Biochemist: The target is an HTH tetR-type domain-containing protein from Myxococcia: MSLICQSVIMRNPSDPKREAILAASLVQFSRYGYRRTSMADIAKETGSSRASLYSYFENKEEIFRSLSGMLHEQSLAKAESSLKEAASGHPIASCIEEAILGRFTSFHKIVSQSAHGAEIYDENNRLCGELVVSSSARFREMLTKALSAATRAGEIDLRSAGLTAPSAAELIHLSATGLKQHAPDVETLEKRVRSFVRVFFAGLAR

The starting nanobody, numbered sequentially along its chain, is: QVQLVETGGGLVQPGGSLRLSCTASGFTGNPLFMTWYRQAPGKQRELVAVIFEDGSLKNYTDSVRGRFTISRDNTKNMVYLQMNSLKPEDTAVYYCNVGSSSSWGQGTQVTVSS

Predicted structure:
Amino acid sequence: MSLICQSVIMRNPSDPKREAILAASLVQFSRYGYRRTSMADIAKETGSSRASLYSYFENKEEIFRSLSGMLHEQSLAKAESSLKEAASGHPIASCIEEAILGRFTSFHKIVSQSAHGAEIYDENNRLCGELVVSSSARFREMLTKALSAATRAGEIDLRSAGLTAPSAAELIHLSATGLKQHAPDVETLEKRVRSFVRVFFAGLAR
Amino acid sequence: QVQLVETGGGLVQPGGSLRLSCTASGFTGNPLFMTWYRQAPGKQRELVAVIFEDGSLKNYTDSVRGRFTISRDNTKNMVYLQMNSLKPEDTAVYYCNVGSSSSWGQGTQVTVSS
């Protein structure tokens, strides 16, 4: 796990002021754009002194990376909760559909609901590439475990499709990454994910 | 199109309370965050409060912290602002927004005067 991920998870848990700065910064970046927003603008938006802001974050890049880390952790938690429903007897296809949506919907909301969403998307790729890679690896591991369990339970047949649980998880992840491309809203993403999952899991039926 | 309708404003004396409500429509799903802004005469619109989807992350501008409480109802895409201990400097038109949408409602007037 990268130092940035460790900082988000371990160094500043549940600090209300830190969380408030991240929330206000998301609003600022969404409304006015990342490049046009200064530390002074963020301090004003939070109603905090600049000194107080600087006690939490050195610069806006650190704020952006921390915000991205928070959003990734929340999305992974949603995905994990959805996949755990398979142990309660929910069909694996439905659990994976909800996990994909939980993983991607929050960031898609930012991109589609914000005047400067395209800039936020580009900056996330530029500034947070390590975090995106590590978060994606965690998601694929969650999928692998769920697919392995569903295979052992006889619910799906990976071998007849020429797949292992890791290779199926990779296909699902890569496909989901593509499904959000040029989706103008969350509804479009949801429809694409539902159609993809239906077709993918039909191929895994006996 | 996103449409926003703010209600609950009025005239109150200093120290009084009001509860503002906002309904958002024309929006697919639950917004990641919902906000309250205010605009006093001759001033720019300023952020008052923000709340994230699950309610776990909230923020308030310093001038209202401890006096105002933001909440939301995701089943109805509604956001609320409970305003206690109102001061004359809270006098403004209050606006809600969702996901920093470029659409704005008419707002609701809050007037605090002795």

Structural biologist: All structures and binding effects here are computed from modelled interfaces, not measured.

Biochemist: The binder's Phe27 rests on target Gln113, and its Asn59 on target Ala20. Does the F27Y/N59K variant still hold on as well as before?

Structural biologist: No, it is predicted to hold on far less well, so the starting design stays. No reliable bound arrangement emerges, leaving the cause open.

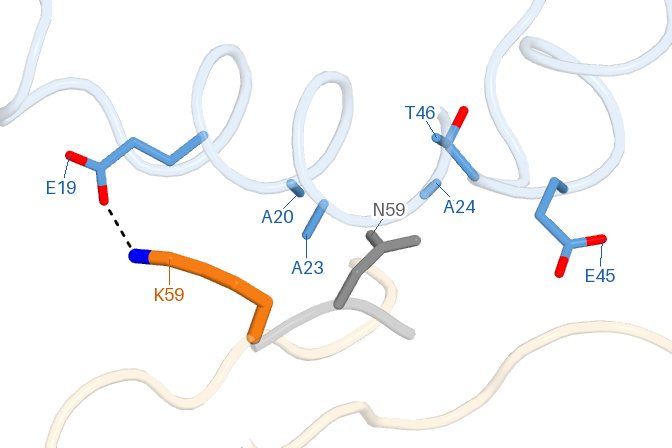
N59K near target Glu19, Ala20 and Glu45, with the old side chain gray, the new one orange and target residues blue. Each close-up shows one of several predicted models, with close polar atoms joined by dashes; the description keeps to bonds found in a majority of the models.

Biochemist: Binder Leu57 touches target Met70, and Ser100 meets target Ser30 and Arg31. Does L57T/S100R make the association less stable?

Structural biologist: Yes, much less stable in the prediction. The binder cannot be placed with confidence; repulsion between the new arginine and target Arg31 is one possibility.

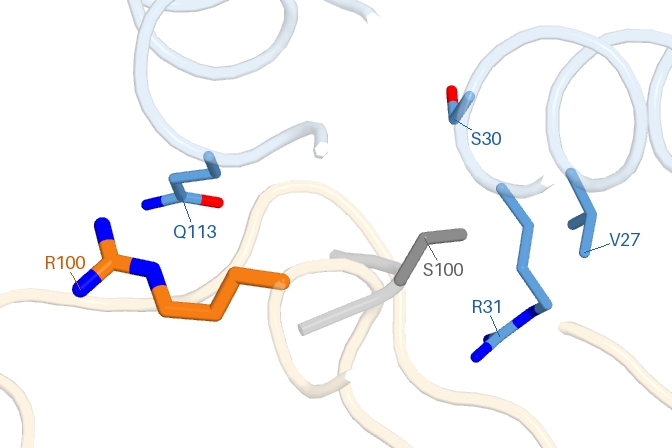
S100R beside target Ser30, Arg31 and Gln113.

Biochemist: Binder Leu32 lies against target Ser106, Lys109 and Ile110, while Glu53 forms salt bridges with target Lys78 and Lys109. What is the expected affinity change for L32Y/E53L?

Structural biologist: A large predicted decrease, with no dependable pose. Leucine cannot pair with those lysines, which may contribute, though the tyrosine could hurt too.

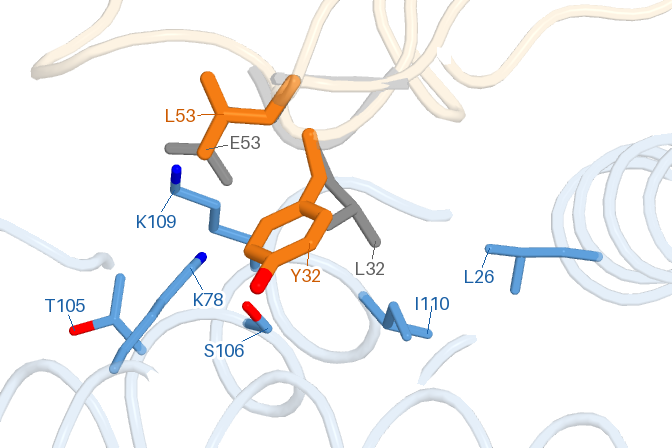
L32Y/E53L laid onto the earlier design's pose, near target Lys78, Ser106, Lys109 and Ile110.

Biochemist: In CDR2, Phe52 contacts target Ala23 and Leu26, and Leu57 target Met70. Does F52Y/L57V improve binding, or is it a liability?

Structural biologist: It's a predicted liability. Tyr52 keeps both partners and adds Met70, and binder Ser100 gains a hydrogen bond to target Val27's backbone, but Val57 has no lasting contact. Burying the tyrosine hydroxyl may be costly; the contacts don't settle it.

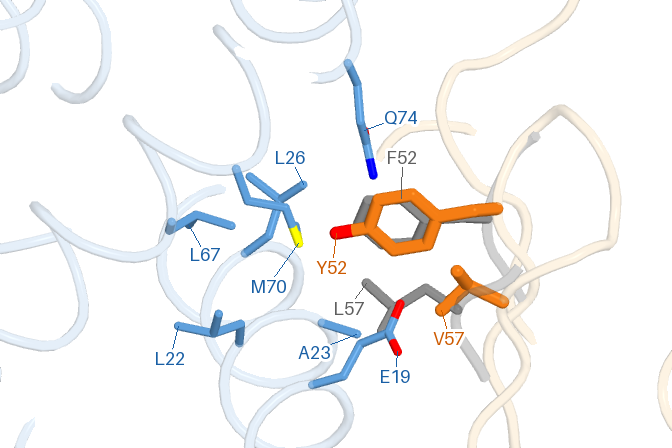
F52Y/L57V with target Ala23, Leu26 and Met70.

Biochemist: L57E/G99R replaces that same leucine and CDR3's Gly99, which has no consistent partner. Does this variant hold on as well?

Structural biologist: No, its modelled grip is far weaker, and its placement uncertain. The new charges might meet like ones on the target, Glu19 and Arg31 respectively.

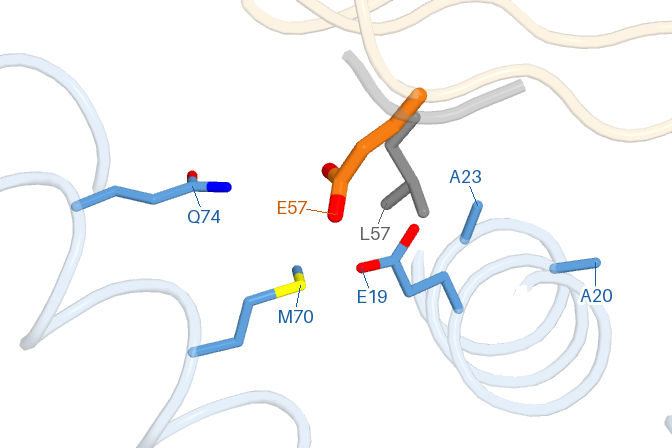
L57E overlaid on the earlier design's pose, near target Glu19, Ala23 and Met70.

Biochemist: L32F/L57F changes the binder leucines on target Ile110 and Met70. Is the association less stable?

Structural biologist: No, it is predicted to be more stable, making this the best design so far. Phe32 keeps the leucine's partners, reaches target Leu26 and hydrogen-bonds through its backbone to target Gln113. Phe57 shifts to target Glu19 and Ala23, and binder Phe33 gains target Ser30. The rings probably fill the interface better, though neither earns separate credit.

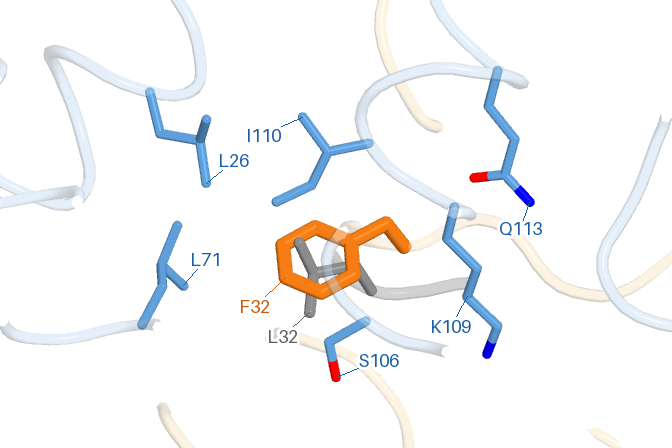
L32F among target Leu26, Ser106, Ile110 and Gln113.

Biochemist: On that background, F52V/N59D replaces the binder's ring near target Ala23 and Leu26 and its asparagine on target Glu19 and Ala20. What should happen to affinity?

Structural biologist: A large computed decrease, without a convincing pose. Valine may leave a cavity, and aspartate may repel Glu19.

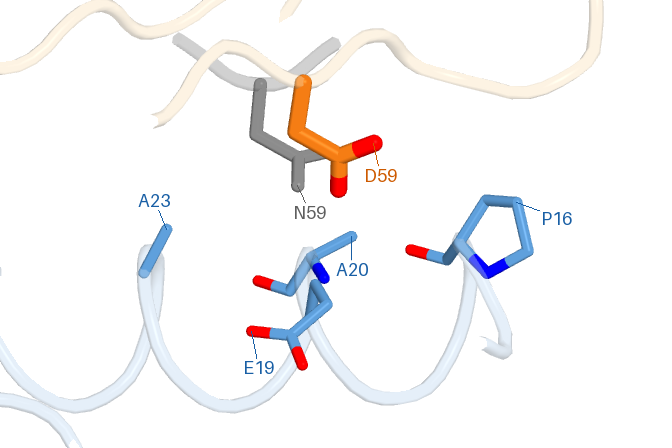
N59D near target Pro16, Glu19 and Ala20.

Biochemist: Binder Phe33 covers target Val27 and Ser30, and Phe57 target Glu19 and Ala23. Is F33L/F57G an improvement or a liability?

Structural biologist: Neither; it's predicted to be about neutral, and isn't kept. Leu33 meets target Leu26 and Val27, Gly57 only grazes Ala23, and binder Glu53 loses a hydrogen bond to target Ser106. Binder Val50 now leans on Ala23, perhaps compensating.

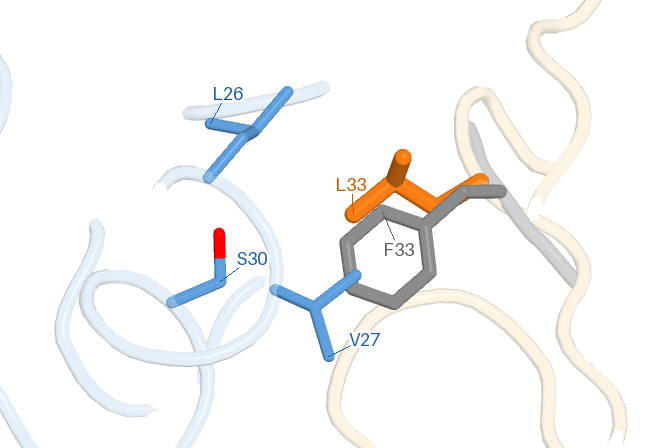
F33L with target Leu26, Val27 and Ser30.

Biochemist: Binder Asn30's backbone bonds to target Gln113, while Glu53 engages target Lys78 and Ser106. Does N30S/E53D hold on as well as before?

Structural biologist: Yes, and even better by prediction, so both replacements carry forward. Binder Ser30 keeps that bond and adds backbone and side-chain hydrogen bonds to target Lys109; Asp53 bridges Lys78 and Lys109. The shorter side chains seem to suit these lysines. Binder Phe52 also gains target Leu71, and Asn59 bonds to target Pro16's backbone.

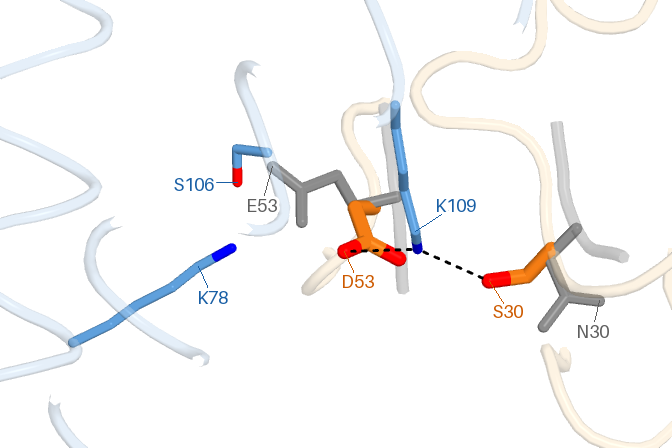
N30S/E53D with target Lys78, Ser106 and Lys109.

Biochemist: Binder Phe32 nestles among target Leu26, Leu71 and Ile110. Ser100 touches target Ser30 and Ser114 and bonds to Gln113's backbone. Does F32Y/S100G destabilize the association?

Structural biologist: Yes, predicted stability falls sharply. Tyr32 keeps the same partners, Gly100 trades the serine's contacts for a backbone bond to target Arg31, and binder Phe52 loses Leu71. A hydroxyl may be unwelcome among those greasy residues, but the pair doesn't isolate it.

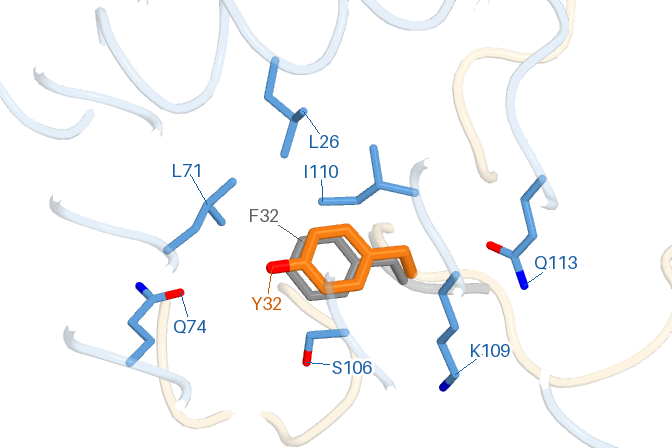
F32Y among target Leu26, Leu71 and Ile110.

Biochemist: P31L/S100T replaces that serine and CDR1's Pro31, which brushes target Gln113. What affinity change is expected?

Structural biologist: A large decrease is expected. Leu31 makes only glancing contact, and Thr100 rests on Gln113 without the hydrogen bond. Binder Phe32 loses target Leu71 and Phe52 loses target Met70, suggesting the added bulk unseats the rings.

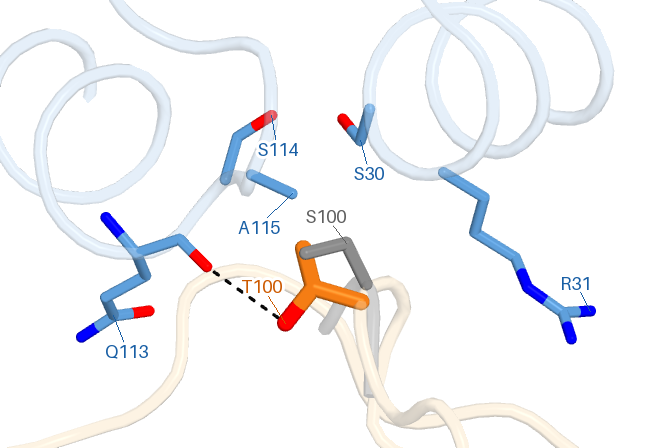
S100T near target Ser30, Gln113 and Ser114.

Biochemist: Binder Phe52 now contacts target Leu26, Met70, Leu71 and Gln74, and Asp54 pairs with target Lys78. Does F52D/D54E help or hinder?

Structural biologist: It's a severe predicted liability. Glu54 keeps the salt bridge, but Asp52 finds no steady partner, and binder Phe32 and Phe33 lose some packing. Stripping the ring from a hydrophobic patch probably outweighs a new bond from binder Asn97 to target Arg31.

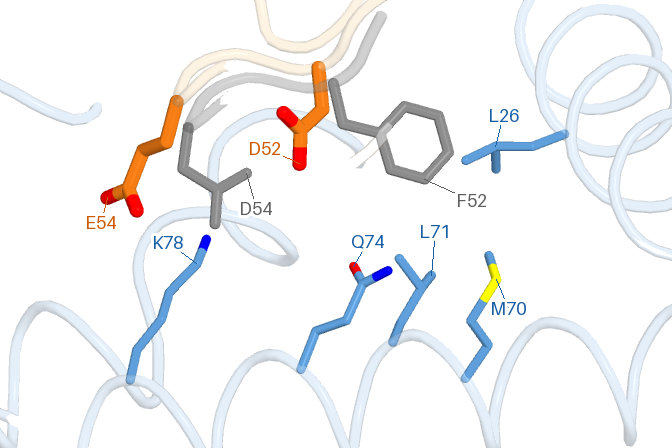
F52D/D54E with target Leu26, Met70, Leu71 and Lys78.

Biochemist: In CDR3, Gly99 skims target Arg31, and Ser100 still engages target Ser30, Gln113 and Ser114. Does G99V/S100G hold on as well?

Structural biologist: Yes, it is modelled to hold on better, becoming the best design so far. Val99 settles against Gln113 and Ser114, while Gly100 hardly reaches Gln113. Valine plausibly takes over the packing, with glycine giving it room.

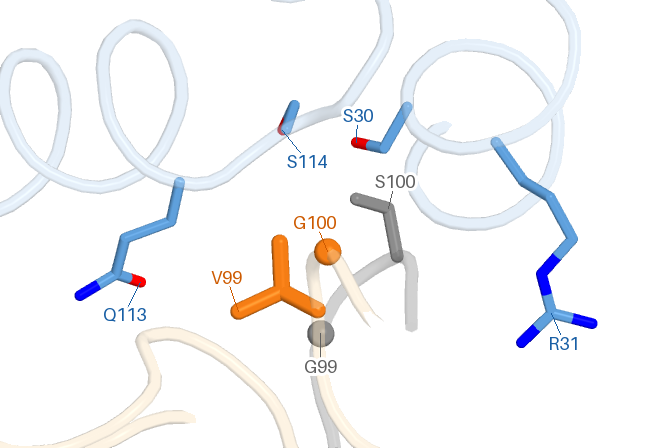
G99V/S100G near target Arg31, Gln113 and Ser114.

Biochemist: Binder Ser30 bonds to target Lys109 and Gln113, and Phe32 sits between target Leu26, Leu71, Ser106, Lys109 and Ile110. Does S30A/F32W make the association less stable?

Structural biologist: Yes, far less stable, as computed. Ala30 retains only the backbone bonds and Trp32 loses Ser106, although binder Gly100 gains a bond to target Arg31. The missing serine hydroxyl, an oversized ring or both could be responsible.

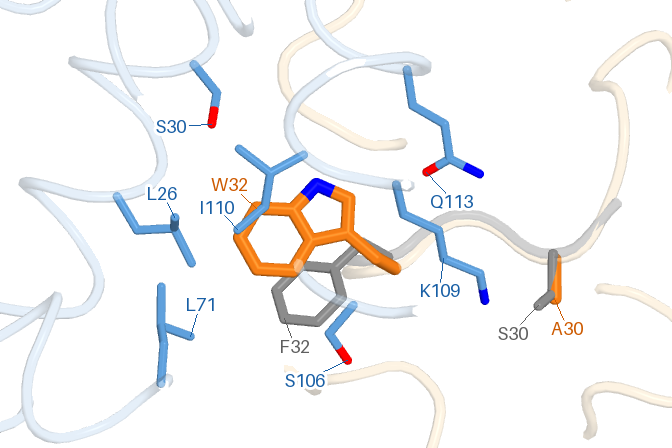
S30A/F32W with target Leu26, Ser106, Lys109 and Gln113.

Biochemist: F27L/F32D removes that same ring and the binder's ring on target Gln113. What is the expected effect on affinity?

Structural biologist: A steep predicted drop, with no trustworthy pose. Aspartate is probably a poor match for the largely nonpolar site that Phe32 fills.

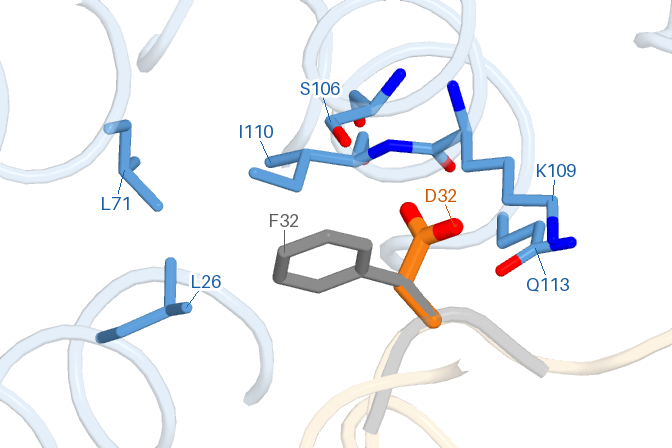
F32D superimposed on the earlier design's pose, near target Leu26, Leu71 and Ile110.

Biochemist: Binder Thr28 just reaches target Glu187, and Phe52 covers the patch around target Met70. Is T28N/F52P a gain or a liability?

Structural biologist: A major liability in the prediction. Asn28 grazes target Asp185, and Pro52 disengages. Binder Ser30 loses a bond to target Lys109, and Phe32 and Phe57 each lose a contact, so Phe52 may also support its neighbours.

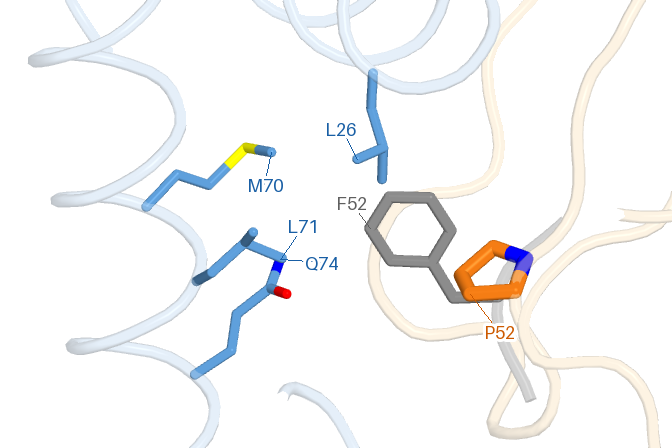
F52P with target Leu26, Met70, Leu71 and Gln74.

Biochemist: Binder Val50 and Gly100 lightly touch target Ala23 and Gln113, respectively. Does V50P/G100Q still hold on as well?

Structural biologist: No, its predicted hold is much weaker. Pro50 skims target Ala23 and Val27, and Gln100 lies against Gln113, which binder Phe27 loses. Binder Ser30 and Asn59 each lose a hydrogen bond. Proline may distort the strand, or glutamine may crowd CDR1.

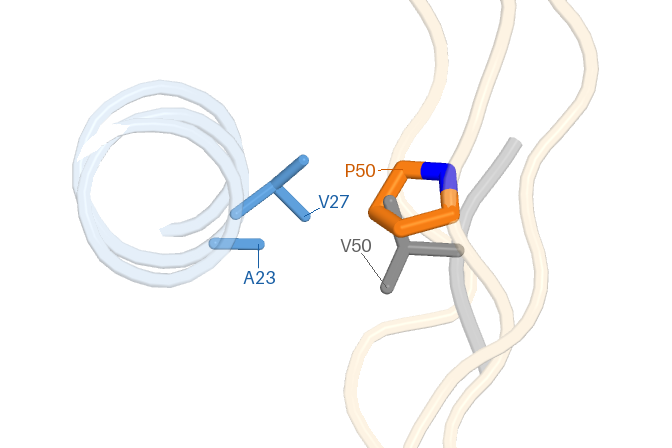
V50P beside target Ala23 and Val27.

Biochemist: Which design is best overall?

Structural biologist: The one carrying N30S/L32F/E53D/L57F/G99V/S100G, predicted to bind far better than the start, with a confidently modelled interface: QVQLVETGGGLVQPGGSLRLSCTASGFTGSPFFMTWYRQAPGKQRELVAVIFDDGSFKNYTDSVRGRFTISRDNTKNMVYLQMNSLKPEDTAVYYCNVVGSSSWGQGTQVTVSS

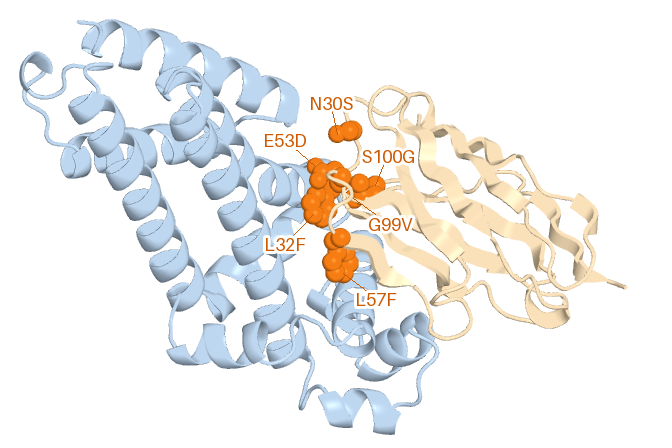
The final complex, with the target pale blue, the binder pale orange and side chains that differ from the start as orange spheres.

Biochemist: What does this target want from a binder?

Structural biologist: The predictions favor phenylalanines at binder positions 32 and 52, sharing the hydrophobic patch around target Leu26 and Leu71. Beside them, they favor short polar side chains: binder Ser30 and Asp53 for target Lys109, Asp54 for target Lys78, and neutral Asn59 for target Pro16's backbone. In CDR3, valine at 99 with glycine at 100 suits target Gln113 and Ser114.

Binder Phe33 and Phe57 add packing but appear more negotiable. The framework extends the interface, with Tyr37 and Leu47 on target Glu45, Asp62 on target Lys17 and Trp104 on target Arg31.

The predictions disfavor tyrosine or aspartate at 32 and 52, tryptophan at 32, valine or proline at 52, charges at 57, 59 and 99, and anything larger than serine at 100. Because the replacements all come in pairs, each single-position preference remains an inference.